# Minibinder design against a Nocardioides WXG100 protein

The target is a WXG100 family type VII secretion target from Nocardioides.

Target sequence: MTLQAELAALDRASQQIGQIRAGLVDEHTTLKTQVDDLLDARWSGEAAEQFRTAWTQWCQGMSDVLSGLGLESAAIAATRAELAGTDRDRADAAQALHQRLTDRLG

Starting binder sequence: MSSSEKAKKEAKLAEMLIEALGKGEKGMKELSKLIKKLEAVLSGEDSDESSEERSKKREELIKKIFEAFKKQEGLMRLILELMKELA

Co-folded model of the target and the binder:
Amino acid sequence: MTLQAELAALDRASQQIGQIRAGLVDEHTTLKTQVDDLLDARWSGEAAEQFRTAWTQWCQGMSDVLSGLGLESAAIAATRAELAGTDRDRADAAQALHQRLTDRLG
Amino acid sequence: MSSSEKAKKEAKLAEMLIEALGKGEKGMKELSKLIKKLEAVLSGEDSDESSEERSKKREELIKKIFEAFKKQEGLMRLILELMKELA
Repeated sequence: MTLQAELAALDRASQQIGQIRAGLVDEHTTLKTQVDDLLDARWSGEAAEQFRTAWTQWCQGMSDVLSGLGLESAAIAATRAELAGTDRDRADAAQALHQRLTDRLG
Repeated sequence: MSSSEKAKKEAKLAEMLIEALGKGEKGMKELSKLIKKLEAVLSGEDSDESSEERSKKREELIKKIFEAFKKQEGLMRLILELMKELA
């Protein structure tokens, strides 16, 4: 598998992670509104309190996931750019050498 | 590690993360549906049901919600672990 194929895979992965993150933000916001409304107005008792405790921990974990996904999408994009730049530098050096040889032989 | 090997490793980890995220997204949609159903039971929107039928339906939904929630927590831990591997 070529470096170009791997760079394309990284580009696709970065885009997919960004899209999934956006969807998770939307879904979590919807869920949070529903759960908070339910616990504030309609659901009480021992089971509701047990759920509330777990729900609080859930919201923290989801916040960590969403923050991490933003960083990982950016990190993958940075790695892709770095590897593409390194490959371009080698191609530029080879082109320059080739031009010099052509000039001397011509 | 060569540039090609580094890119391949990161692509593989990213694919695993994307798969776990997809499962997490589907699980969150299921939780949302279960929460909506619980709200409907608690509000009495299905007025044809007896008090006993509604109480039983409520307990079944609460059980399903806790099960789905536990599954989602497991997926969240996997997602966080995969993100550490990518760092």

All structures and binding effects here are computed, not measured.

1. Mutant E73P/M76A of the binder has far lower predicted affinity than the starting design, which remains the current lead. In the lead's second helix, Met76 rests on target Trp58, Gly61 and Val65, while Glu73 only grazes Ala54 and Trp58. The mutant cannot be placed reliably. Proline may disrupt the helix, and alanine removes hydrophobic bulk, so either could be responsible.

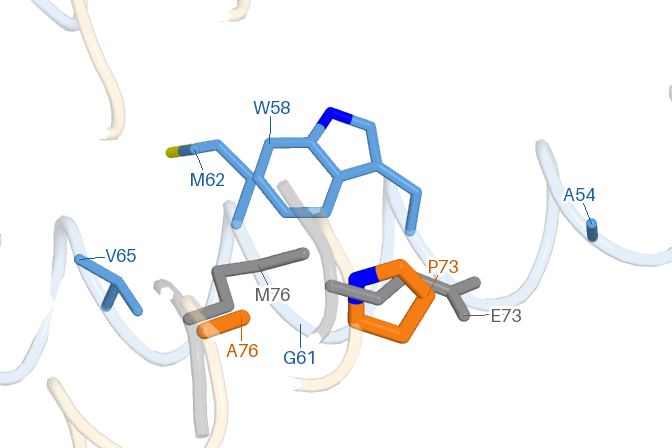
M76A and E73P by target Ala54, Trp58, Gly61, Met62 and Val65, with old side chains gray, new ones orange and target residues blue. Throughout, dashed lines are the polar contacts of just the one model drawn; the description keeps to bonds found in a majority of the models.

2. K6D/E73P comes out as a large predicted loss for binding. Binder Lys6, in the first helix, only brushes target Thr79, and again no dependable binding mode emerges. The shared proline is the likeliest cause, since it lacks the backbone NH that a helix needs for hydrogen bonding.

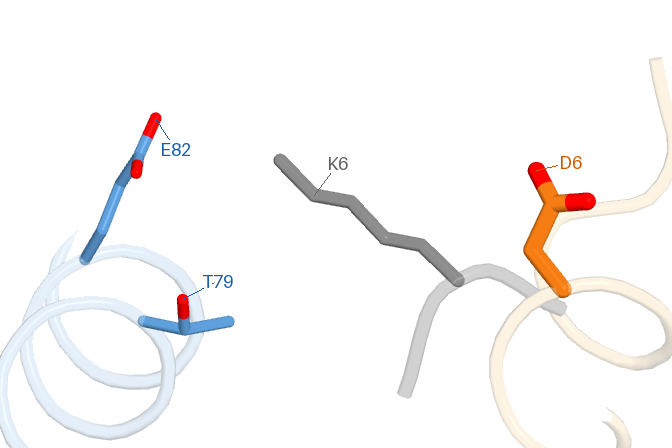
K6D near target Thr79 and Glu82, with the mutant overlaid on the earlier design's pose.

3. Mutant K29M/L42N, assessed against the target, shows a loss in predicted affinity. Binder Leu42 lies against target Leu38, Arg42 and Trp43, whereas asparagine hardly reaches Leu38. Binder Met29 also loses most of the lysine's contact with target Glu27. A small polar residue probably suits the Leu38/Trp43 patch poorly, though both substitutions may contribute.

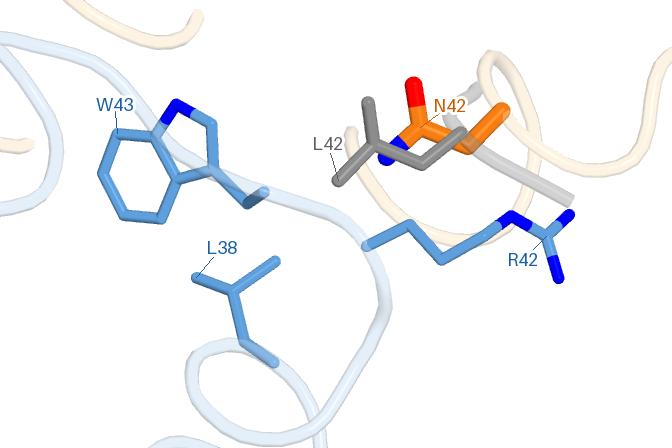
L42N beside target Leu38, Arg42 and Trp43.

4. E10K/E39D is predicted to be a better binder and becomes the current lead. Binder Lys10 keeps the glutamate's contact with target Thr79, hydrogen-bonds to it and reaches Leu10. Binder Asp39 retains the Leu38 contact and Arg42 salt bridge on the target, and now also lies against that arginine. Either substitution could supply the gain.

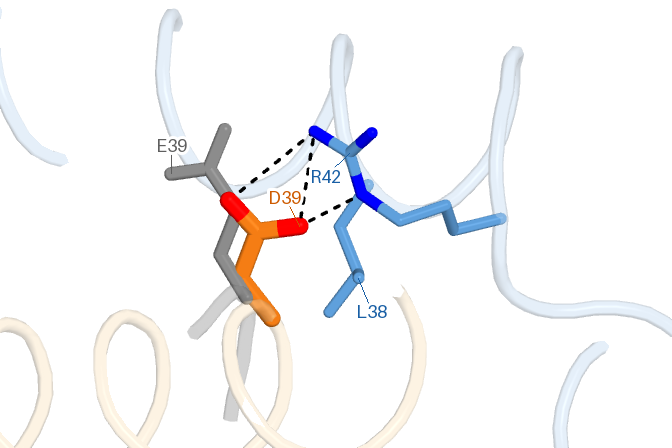
E39D beside target Leu38 and Arg42.

5. With A7R/L31I, predicted affinity falls sharply relative to the current lead. Binder Ala7 sits against target Glu6, but arginine makes no lasting contact despite its complementary charge. Binder Ile31 keeps target Leu31 and loses Trp58. The arginine may be too large, or the branched isoleucine the wrong shape.

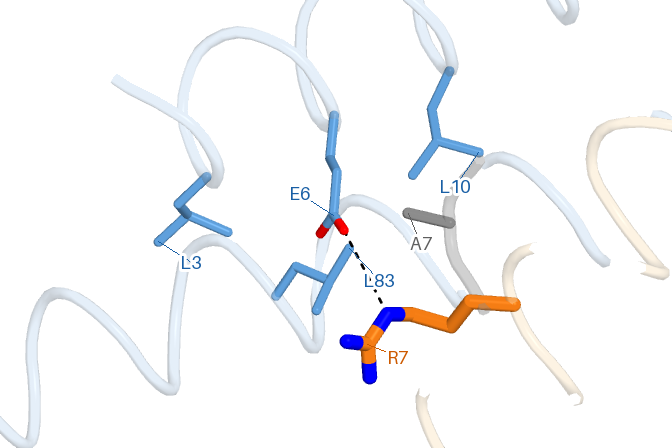
A7R among target Leu3, Glu6, Leu10 and Leu83.

6. L38K/E73S reads as a predicted loss for binding. Binder Leu38 meets target Leu38 and Trp43; lysine loses the tryptophan, and neighboring binder Ile35 loses target Val35 and Leu38. Binder position 73 only skims target Trp58 either way, which points to the charge introduced into a hydrophobic patch.

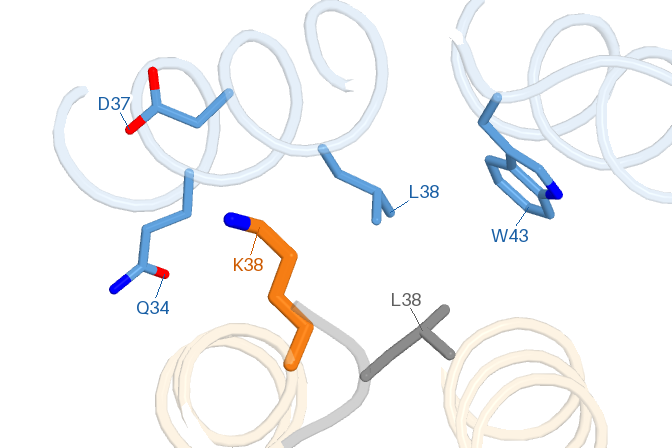
L38K near target Gln34, Asp37, Leu38 and Trp43.

7. Mutant Q72D/M76F shows a gain in predicted affinity and takes over as the lead. Binder Phe76 covers the same target residues as the methionine: Trp58, Gly61, Met62 and Val65. Its flat ring plausibly fits well over the room left by the glycine. Binder Asp72 adds a hydrogen bond to target Trp58, so the credit cannot be assigned to one substitution.

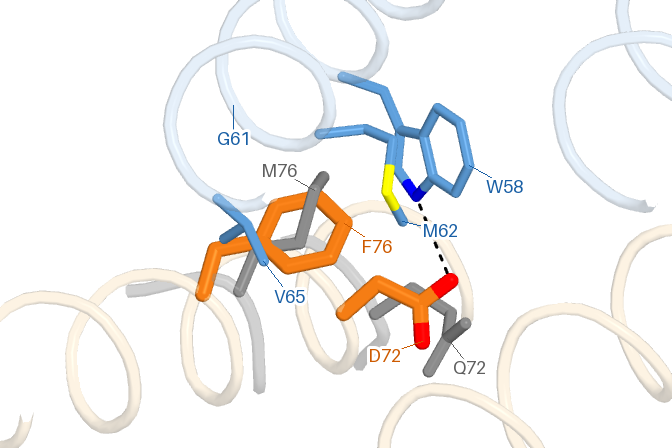
M76F and Q72D against target Trp58, Gly61, Met62 and Val65.

8. A14V/K36Y is expected to be a worse binder. Binder Ala14 scarcely meets target Ala13, while valine contacts Leu101, and binder Tyr36 largely loses the lysine's contact with target Gln34. Binder Ser3, Lys6 and Ala7 also lose their contacts, suggesting that the extra bulk at 14 displaces the start of the helix.

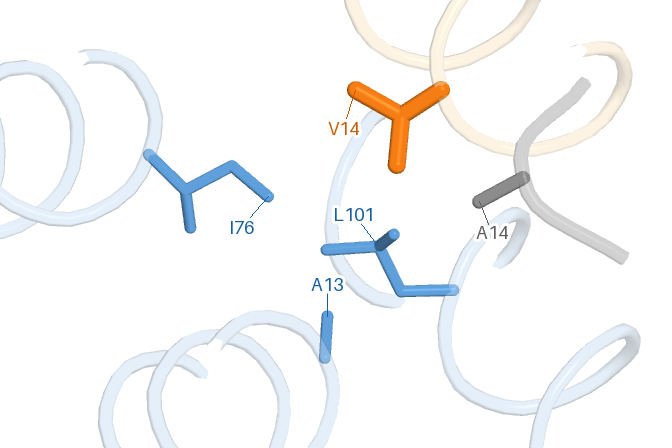
A14V near target Ala13, Ile76 and Leu101.

9. With K29R/E73H, predicted affinity roughly matches the current lead, which is kept. Binder Arg29 turns a marginal contact with target Glu27 into a salt bridge, while binder His73 gives up the glutamate's hydrogen bond to target Gln57. The effects may cancel, or both may be small.

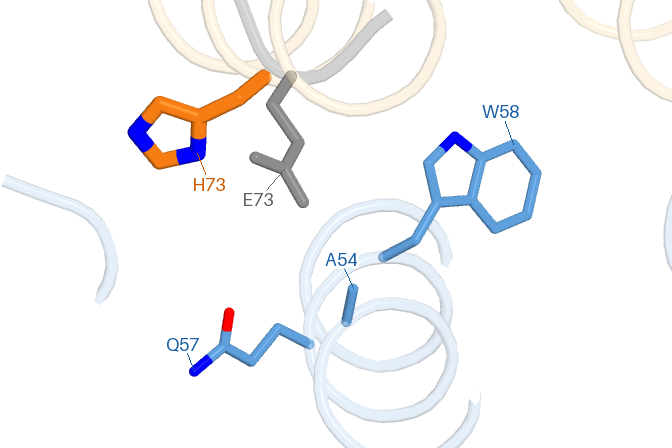
E73H near target Ala54, Gln57 and Trp58.

10. I18D/D72S amounts to a large predicted loss for binding. Binder Ile18 nestles among target Ala13, Gln16, Ile17 and Ile20, whereas aspartate only grazes Gln16 and Ile20. Binder Ser72 preserves the hydrogen bond to target Trp58, so the likelier cause is a charge replacing hydrophobic packing at 18.

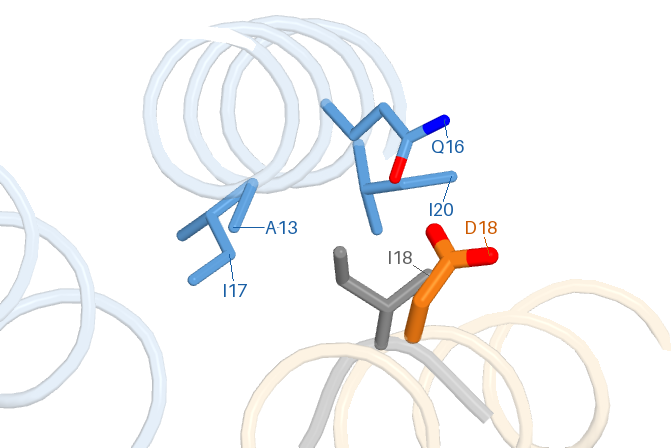
I18D by target Ala13, Gln16, Ile17 and Ile20.

11. Mutant K29R/D39E shows essentially no change in predicted affinity and is not adopted. Binder Arg29 again pairs with target Glu27, while binder Glu39 keeps target Leu38 but loses the aspartate's bridge to Arg42. Trading one salt bridge for another appears to achieve little.

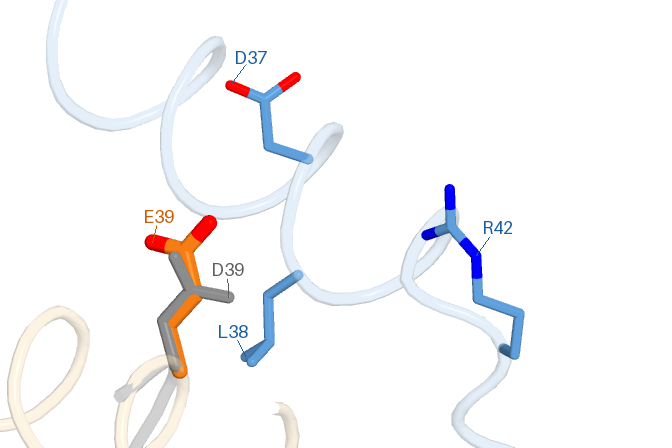
D39E near target Asp37, Leu38 and Arg42.

12. D39G/S43W is probably a neutral change for predicted binding, and the lead stays. Binder Gly39 abandons the bridge to target Arg42. At binder position 43, serine touches only that arginine, while tryptophan also spreads over target Ala41 and Trp43. The added packing may offset the lost bridge, or neither may matter much.

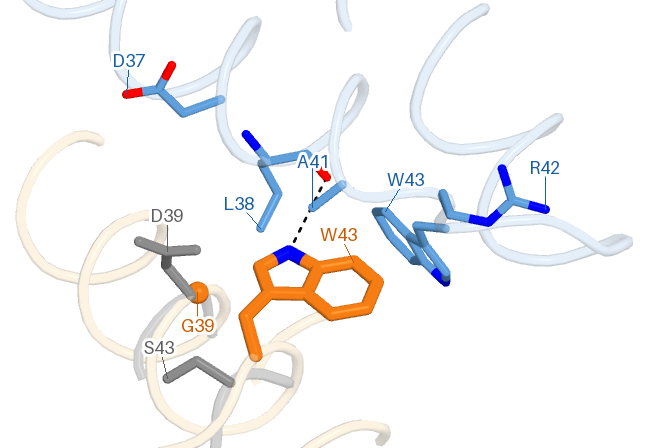
S43W and D39G near target Asp37, Leu38, Ala41, Arg42 and Trp43.

13. With S3D/L42F, predicted affinity is about level with the current lead, which is retained. Binder Asp3 touches target Leu3 and Leu83 as the serine does. Binder Phe42 keeps target Leu38 and Trp43 and adds Arg42, while binder Asp39 loses some packing. Together with the asparagine result, this suggests that position 42 needs hydrophobic bulk but tolerates different shapes.

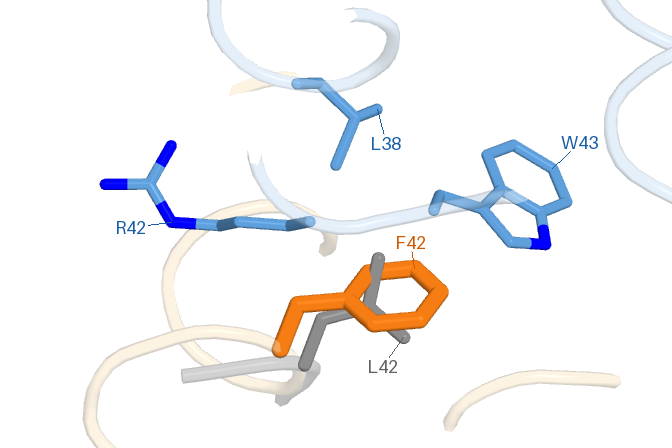
L42F against target Leu38, Arg42 and Trp43.

14. E25A/F69Y registers as a large predicted loss for binding. Binder Phe69 sits among target Phe51, Ala54, Trp55 and Trp58. Tyrosine hydrogen-bonds to target Gln57 but loses Phe51 and Trp55, suggesting that its hydroxyl turns the ring out of this aromatic pocket. Binder Ala25 removes a like-charge pairing with target Glu27 but loses most contact with Leu24, which may also cost something.

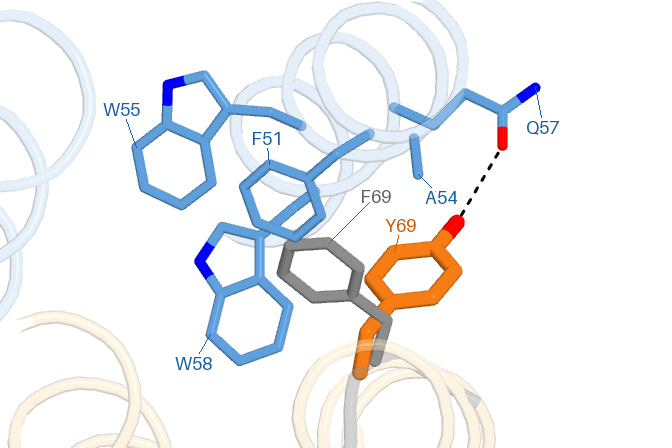
F69Y among target Phe51, Ala54, Trp55, Gln57 and Trp58.

15. Mutant K8M/I18S shows a steep loss in predicted affinity. Binder Met8 keeps the lysine's contact with target Glu6, but binder Ser18 loses target Ala13 and Ile17 and barely reaches Gln16 and Ile20. Serine is uncharged, so the problem it shares with aspartate is probably the missing hydrophobic surface.

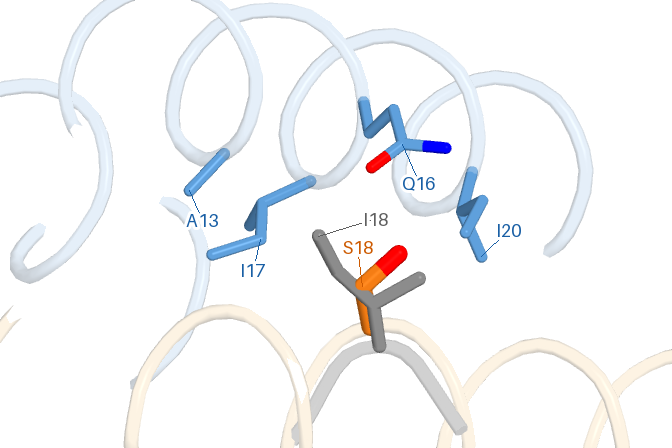
I18S by target Ala13, Gln16, Ile17 and Ile20.

16. S3I/E25Q is expected to bind better and becomes the current lead. Binder Ile3 gives target Leu3 and Leu83 a more hydrophobic partner than serine and extends to Thr86 and Asp87. Binder Gln25 removes the negative charge near target Glu27 while, unlike alanine, holding on to Leu24 and adding Ile20. Both changes plausibly help.

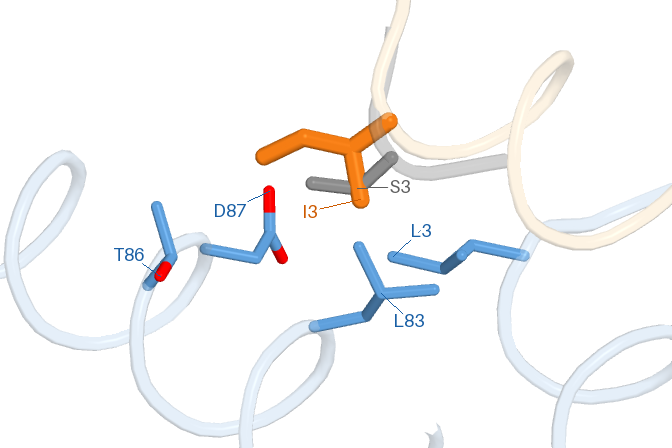
S3I near target Leu3, Leu83, Thr86 and Asp87.

17. With I65V/F66R, predicted affinity decreases relative to the current lead. Binder Val65 still meets target Phe51, as isoleucine does. Binder Phe66 covers target Gln50, Phe51 and Ala54, but arginine makes only glancing contact with Gln50 and Phe51. Losing the aromatic ring is the more likely cause.

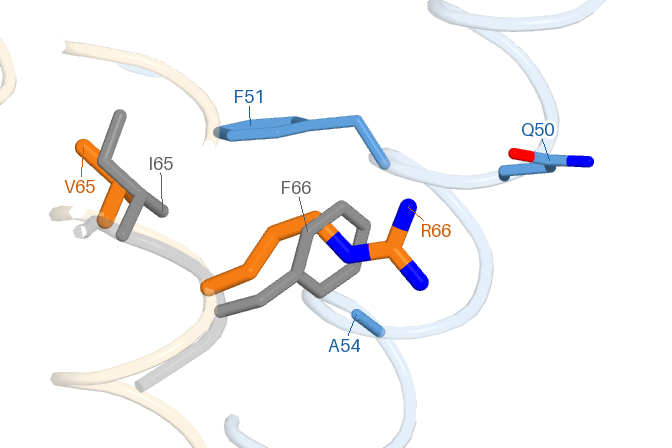
F66R and I65V by target Gln50, Phe51 and Ala54.

18. I18V/L86A is a predicted gain for binding and becomes the lead. Binder Val18 keeps the isoleucine's contacts with target Ala13, Gln16 and Ile17, while binder Ala86 largely withdraws from target Glu72. Binder Leu17 gains target Ile17 and Glu72, and binder Ala11 gains Glu6. Smaller side chains may let the helices settle closer, but the contacts do not clearly explain the gain.

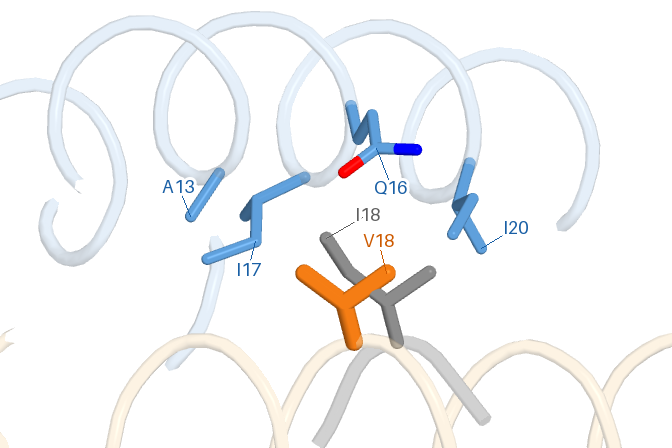
I18V by target Ala13, Gln16, Ile17 and Ile20.

This last lead is the best design overall, with a confidently modelled interface and far better predicted binding than the start. It carries S3I, E10K, I18V, E25Q, E39D, Q72D, M76F and L86A.

Final binder sequence: MSISEKAKKKAKLAEMLVEALGKGQKGMKELSKLIKKLDAVLSGEDSDESSEERSKKREELIKKIFEAFKKDEGLFRLILELMKEAA

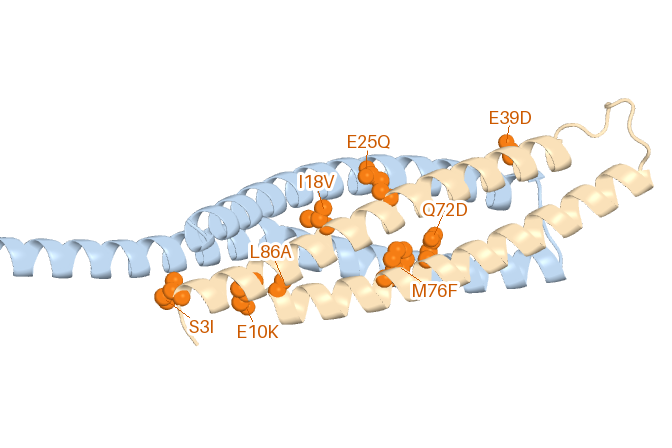
The final complex, with the target pale blue, the binder pale orange and side chains that differ from the start shown as orange spheres.

The predictions favor two intact helices presenting a long hydrophobic face to this target. On the binder's first helix, that means valine or isoleucine at 18 against target Ala13 and Ile17, leucine at 31 against target Leu31 and Trp58, and leucine at 38 with leucine or phenylalanine at 42 against target Leu38 and Trp43. On the second, phenylalanines at 66, 69 and 76 cover the target from Phe51 through Trp58 to Val65. Binder Leu21, Met28, Ile35, Ile62, Ile79, Leu80 and Met83 complete the modelled face but are untested.

Around that face, the favored binder has isoleucine at 3, lysine at 10 near target Thr79, glutamine at 25 near target Glu27, and aspartate at 72 hydrogen-bonding to target Trp58. Salt bridges from binder positions 29 and 39 appear to offer little. The predictions disfavor proline at binder position 73, polar or charged residues at 18, 38, 42 and 66, tyrosine at 69, and possibly extra bulk at 7 and 14. Since every mutant carries paired substitutions, these preferences for individual positions remain inferences.